# Redesigning a minibinder for UDP-N-acetylglucosamine kinase

The starting design was a helical minibinder of 64 residues, modeled against UDP-N-acetylglucosamine kinase from Cyanophyceae. All structures and binding effects described here were computed, and none has been tested by experiment.

Target sequence, possibly one domain of the enzyme: MPILTIIAGANGSGKSTLTKRIAGDISLIDPDAIAKEIDPLNPSSAAIAAARQALILCQQYTRAEQSFTIETTLAGNTYLNLMREVKQRGWTVELIYIGIDNPNINVLRVGDRVTLGGHDVPRFDILRRYERSLNNLIKAAKIVDKLTLYDNSTSAGHQLVAIRDREQTTLYMQELPGWLDRSNLNL

Starting binder sequence: MENILAFLSEEEAEEFEKGFKEFLKEKAKKQGLEEFIEDFDIEDLYEFADEIAIDLFEEFLKSR

Computed backbone of the complex, before any changes:
Amino acid sequence: MPILTIIAGANGSGKSTLTKRIAGDISLIDPDAIAKEIDPLNPSSAAIAAARQALILCQQYTRAEQSFTIETTLAGNTYLNLMREVKQRGWTVELIYIGIDNPNINVLRVGDRVTLGGHDVPRFDILRRYERSLNNLIKAAKIVDKLTLYDNSTSAGHQLVAIRDREQTTLYMQELPGWLDRSNLNL
Amino acid sequence: MENILAFLSEEEAEEFEKGFKEFLKEKAKKQGLEEFIEDFDIEDLYEFADEIAIDLFEEFLKSR
Repeated sequence: MPILTIIAGANGSGKSTLTKRIAGDISLIDPDAIAKEIDPLNPSSAAIAAARQALILCQQYTRAEQSFTIETTLAGNTYLNLMREVKQRGWTVELIYIGIDNPNINVLRVGDRVTLGGHDVPRFDILRRYERSLNNLIKAAKIVDKLTLYDNSTSAGHQLVAIRDREQTTLYMQELPGWLDRSNLNL
Repeated sequence: MENILAFLSEEEAEEFEKGFKEFLKEKAKKQGLEEFIEDFDIEDLYEFADEIAIDLFEEFLKSR
């Protein structure tokens, strides 16, 4: 039985660090790494090509009935639709989500780079992507067979919060992180 | 200090995202990727690391 594993979280949540601990030799699809492979000196110019290549790989693994892992912010609908598709094929779907309480650390970095014109539009877009990722976590939780939640809000690194395996939930923290408490996610 | 983010409406945010999506469609046409981008959920282009996302936004802002 093939397994789709999704490692998700907003930008700056530490997805890549957790992936290195988990993935090993698993077939990993990382659109950010693909963009850097296409154009190492200017990966942003290859972003659209990298997104296309990531989806082609997803389709190839799905048709081959081969387990794979993908990193995403979960801000869009593409990977929600992928989860639904492979679940209808009888695959097991796992989601590992890494939350952070304060996206403003990333907003400050964006603000420092947007010096021309003094616009806050990039900051606003980062906050909207953060909110979309959390809203889509709620939708994904209704699809997946296993949900694993990490918190990376502090310098302690990734802290396991909860595991829900089908109908059984185990909490590993007494107090839930603020991002999870605000999300209205039913565990 | 006035927080400009507190004054953006959902309509203003949608207009910005619509403009950015059109910018990315034009960029895709120049790269021969127009068929892909038409069916793609453009929101997933935000998947990239902050460095890549910032560069794309800066390019979009300059193109306006």

The binder's first helix paired its glutamates with target R128 and R132, and its far end joined the second helix around target I48. The third helix reached the target's stretch from T72 to Y79, while the fourth touched target P43, S44, R113 and D125.

## Round 1: E47D

Shortening binder E47 to aspartate left predicted binding essentially unchanged. This third-helix residue kept its contacts with target T72 and Y79, adding hydrogen bonds to T73 and the backbone from L74 to G76. Neighboring binder residues lost contacts with target D32, perhaps offsetting the gain. The starting design stayed.

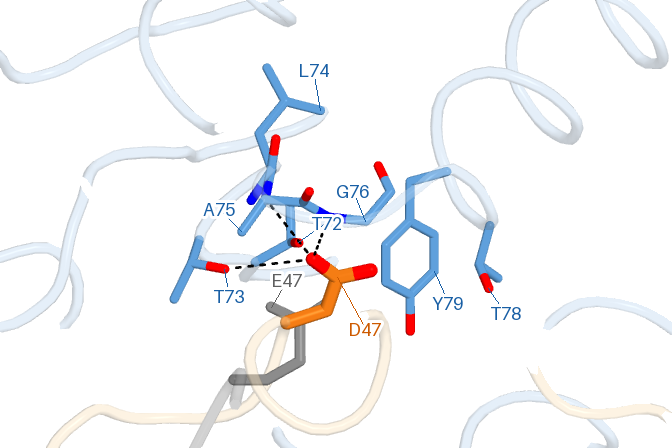
E47D near target T72, T73 and Y79, with the old side chain in gray, the new one in orange and target residues in blue. The close-ups each come from a single predicted structure, whose polar contacts are dashed; the text follows the consensus of the predictions, so the two can differ.

## Round 2: F16Y

F16Y made no appreciable difference to predicted binding and was not kept. Either ring at this first-helix position rested against target V121, and tyrosine's hydroxyl found no hydrogen-bonding partner on the target.

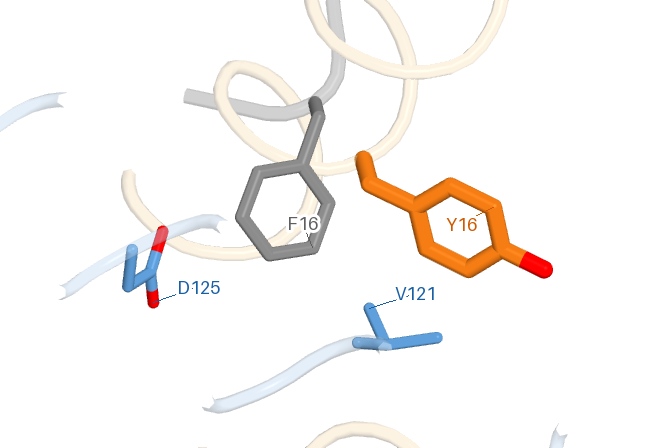
F16Y beside target V121 and D125.

## Round 3: Q31S and D44Q

Together, Q31S and D44Q reduced predicted binding and were dropped. Binder Q31, in the first helix, had hydrogen-bonded to the backbone of target S45, and binder D44, in the third, to target G76 and T78. Changing side-chain length could put such bonds out of reach, but the variant could not be placed reliably, and neither substitution was tested alone.

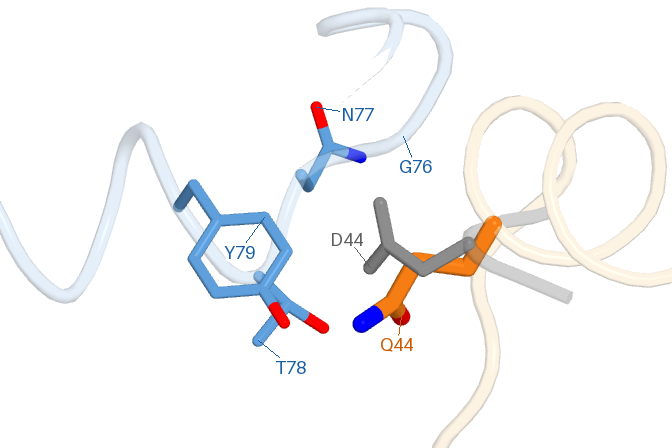
D44Q laid onto the earlier design's pose, with target G76, N77, T78 and Y79.

## Round 4: F48L and I52N

The combination of F48L and I52N improved predicted binding. In the third helix, phenylalanine had touched target P31, D32, A35 and A51, among others; as the binder shifted, leucine settled against target A51, L55 and Y79, a fitting nonpolar patch. In the fourth helix, asparagine retained isoleucine's contacts with target P43 and S44, and added hydrogen bonds to D32 and the S44 backbone that a hydrocarbon side chain cannot make. Either substitution could have driven the gain, and both entered the best design so far.

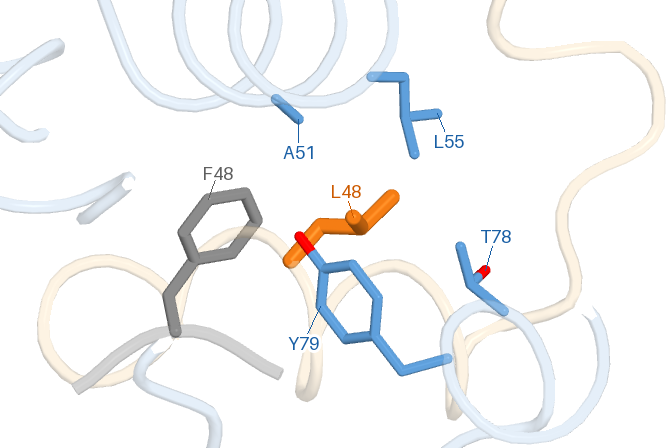
F48L with target A51, L55 and Y79, the old binder laid onto the new pose.

## Round 5: L24F and F36P

With L24F and F36P, predicted binding fell sharply, and the pair was discarded. Binder L24 had only grazed target I48, whereas binder F36 had covered target I48, A51, R52 and L55. Proline removes that ring and may disrupt the second helix, though a contribution from L24F cannot be excluded. No dependable bound arrangement emerged.

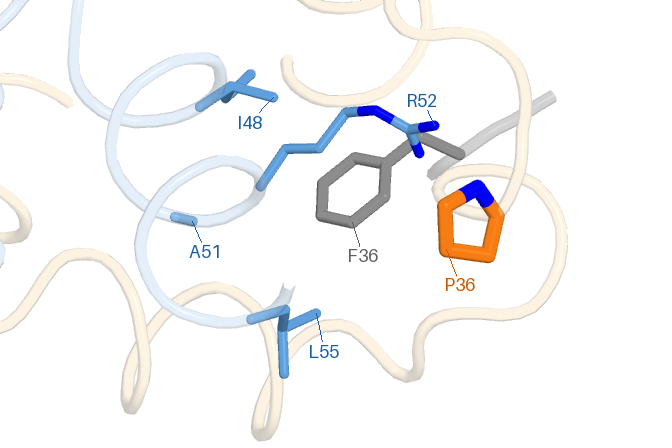
F36P with target I48, A51, R52 and L55.

## Round 6: E43L

Predicted binding was about the same after E43L, which was not adopted. The third-helix glutamate had formed a salt bridge with target R132, which leucine merely brushed. That charge pair appeared dispensable in this design.

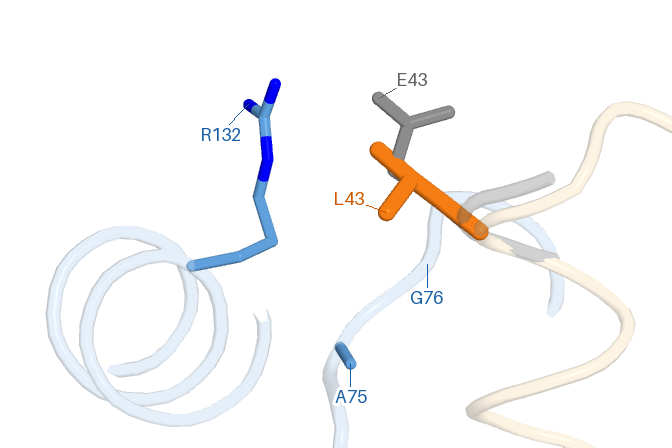
E43L near target A75, G76 and R132.

## Round 7: A28M

A28M was expected to hurt binding greatly and was rejected. The small first-helix alanine had sat against target I48, and with methionine the binder's position became uncertain. The longer side chain probably did not fit.

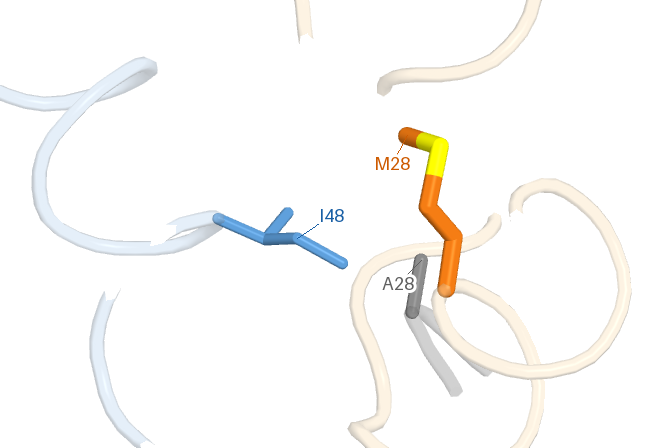
A28M beside target I48.

## Round 8: F7L

F7L reduced predicted binding, so phenylalanine stayed. Neither residue, in the binder's opening loop, touched the target consistently. Elsewhere, binder N52 lost its hydrogen bond to target D32 and binder E47 changed partners, but no direct contact explained the result.

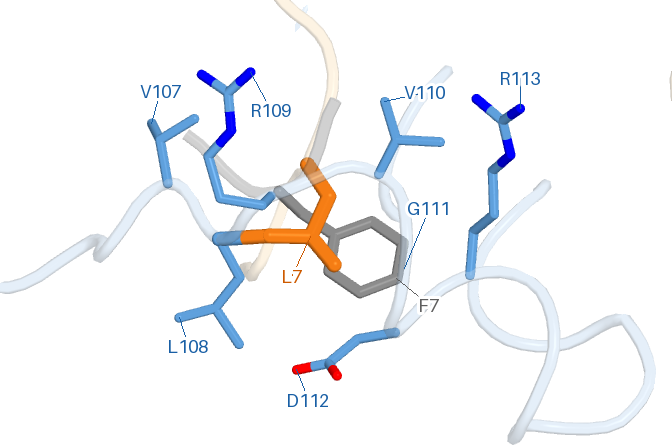
F7L with the target segment from V107 to R113.

## Round 9: F57R

Predicted binding was greatly reduced by F57R, which was set aside. The fourth-helix ring had lain against target V121 and D125. Arginine made a salt bridge with D125 but also approached the positive charge of target R128. The binder shifted, and its L8 and A13 lost contact with target F124. New charge pairs apparently could not make up for the repulsion and lost packing.

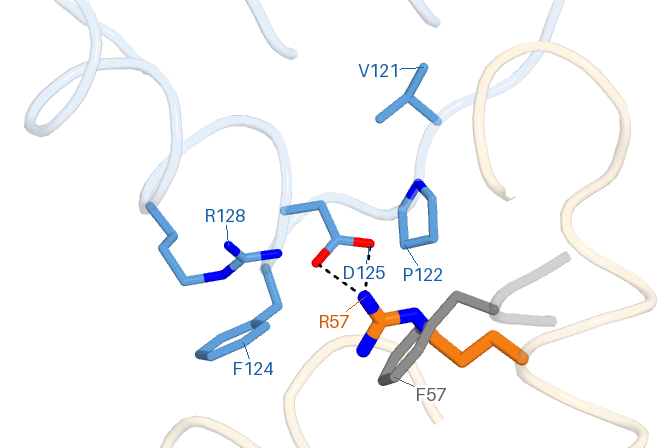
F57R among target V121, F124, D125 and R128.

## Round 10: E43A and E51I

Pairing E43A with E51I strongly reduced predicted binding, and neither was kept. Alanine gave up the salt bridge to target R132. In the fourth helix, isoleucine exchanged glutamate's hydrogen bonds with target N11 and D32 for packing against P31 and A51, and the binder moved. Since E43L had been tolerated, E51I was the likelier cause, although it was not isolated.

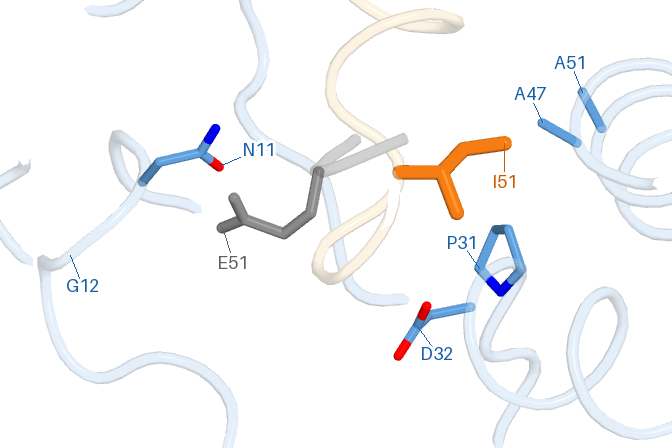
E51I with target N11, P31, D32 and A51.

## Round 11: L45F

L45F was expected to help binding and joined the best design so far. In the preceding design, this third-helix leucine had no consistent target contact. Phenylalanine reached target A47 and I48, suggesting that its larger ring filled a gap over that nonpolar surface. Binder E17 also gained a salt bridge to target R129.

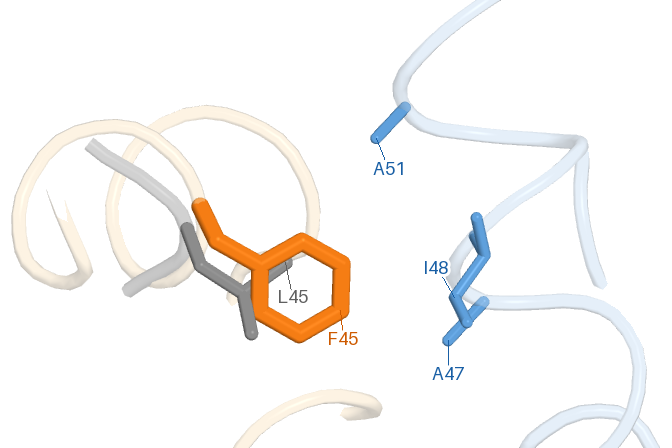
L45F beside target A47, I48 and A51.

## Round 12: E43D

E43D improved predicted binding and was carried forward. Glutamate by now formed salt bridges with target R129 and R132, and aspartate preserved them, while binder E47 gained a hydrogen bond to the target G76 backbone. Because leucine had been tolerated here, the benefit may have come from a better local fit of the shorter side chain more than from charge itself.

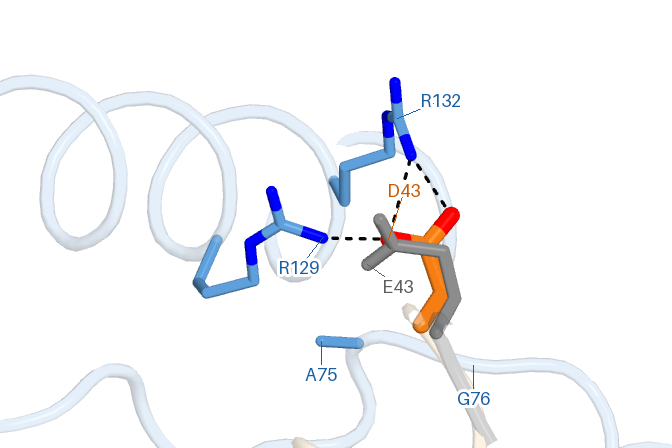
E43D near target G76, R129 and R132.

## Round 13: M1R and E47W

M1R and E47W together caused a large drop in predicted binding and were discarded. The binder's first residue had little contact with the target before or after. Binder E47, however, had hydrogen-bonded to the backbone of target G76, T78 and Y79, whereas tryptophan only skimmed T72 and T73 in a shifted complex. Replacing a carboxylate, a good partner for backbone NH groups, with a bulky ring was the more plausible cause, though unproven.

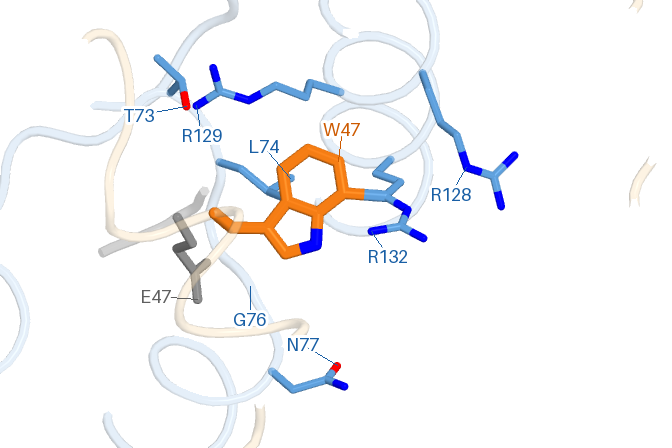
E47W with target T73, L74, G76 and N77.

## Round 14: L8T

L8T was expected to hurt binding and was not retained. Leucine in the opening loop had rested on target F124, while threonine made no lasting contact. The smaller, more polar side chain was probably a poorer partner for that aromatic ring.

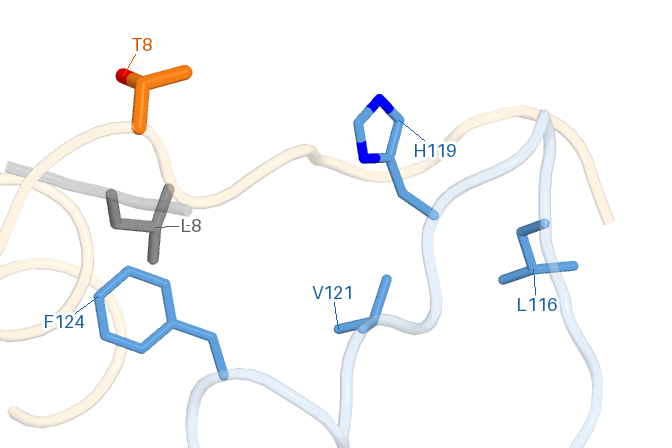
L8T near target V121 and F124.

## Round 15: F7N and E47D

Combining F7N with E47D left predicted binding roughly unchanged, and the best design so far stood. Binder position 7 still lacked a steady partner. Aspartate again hydrogen-bonded along target T72 to G76, giving up glutamate's bonds to T78 and Y79. As in round 1, either acid seemed to suit this loop.

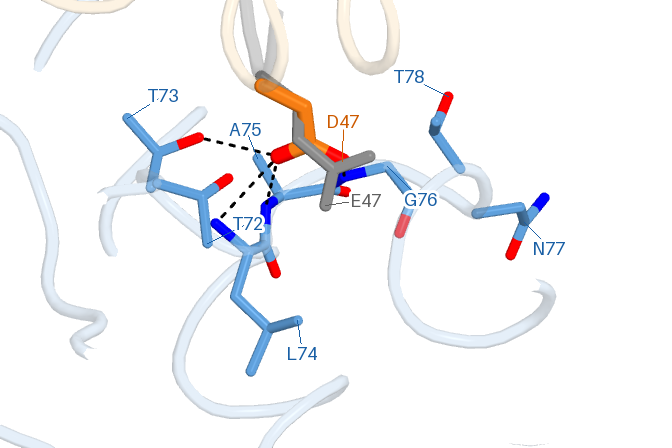
E47D along the target stretch from T72 to T78.

## Round 16: A28Y

Predicted binding dropped steeply with A28Y, so alanine remained. Tyrosine kept contact with target I48 and added hydrogen bonds to the backbone of S44 and S45, but binder Q31 lost its own bond to S45. Taken with A28M, this suggested that bulk here disturbs the fit even when it makes new contacts.

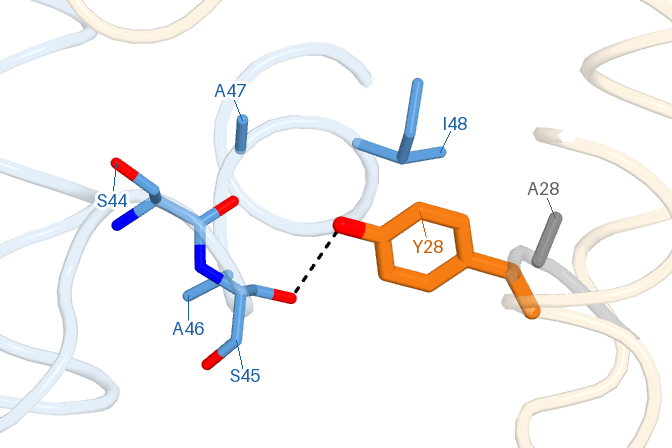
A28Y beside target S44, S45 and I48.

## Round 17: I4W

I4W had little effect on predicted binding and was left out. Neither isoleucine nor tryptophan engaged the target steadily from the opening loop, so the extra aromatic surface apparently went unused.

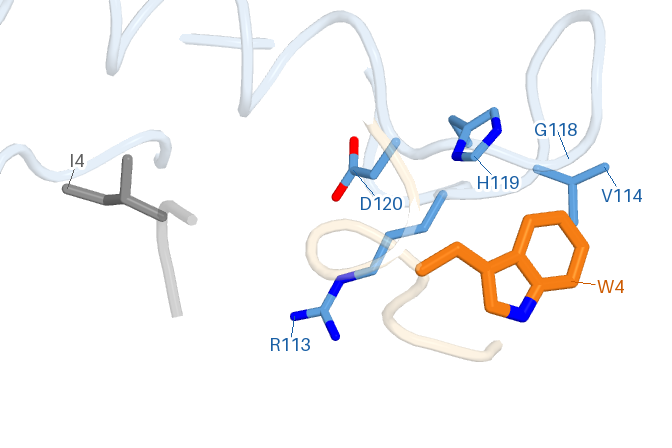
I4W with target R113, V114 and H119, the old binder laid onto the new pose.

## The final design

The best design overall came from round 12 and carried E43D, L45F, F48L and I52N. Its predicted binding was greatly improved over the start, and its interface was modeled with confidence.

Final binder sequence: MENILAFLSEEEAEEFEKGFKEFLKEKAKKQGLEEFIEDFDIDDFYELADENAIDLFEEFLKSR

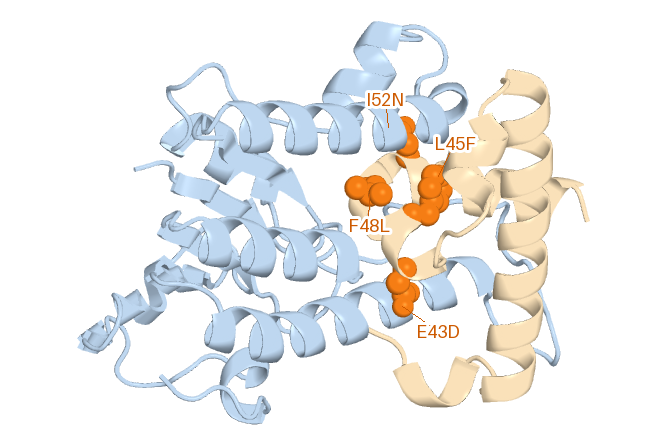
The final complex, with the target in pale blue, the binder in pale orange and the substituted side chains as orange spheres.

## What this target wants from a binder

The predictions favored nonpolar cover over the target helix bearing A47, I48, A51 and L55. Binder F36, F45 and L48 helped supply it, with a small alanine at position 28. A second patch, around target V121 and F124, suited the hydrophobic binder residues L8 and F57.

Between these patches, the favored design was polar. Binder D44 and either acid at position 47 hydrogen-bonded to the target's T72 to Y79 stretch. Binder E51 and N52 met target N11, D32 and S44, although N52 was only assessed together with L48. At binder position 43, facing target R129 and R132, aspartate was preferred to glutamate.

The predictions argued against bulk at binder position 28, arginine at 57, threonine at 8 and, for unclear reasons, leucine at 7. Proline at 36, glutamine at 44, tryptophan at 47 and isoleucine at 51 were also suspect, as was serine at 31, but each appeared only in a pair. An added hydrogen bond or salt bridge was no guarantee of better predicted binding, especially when it displaced contacts already in place.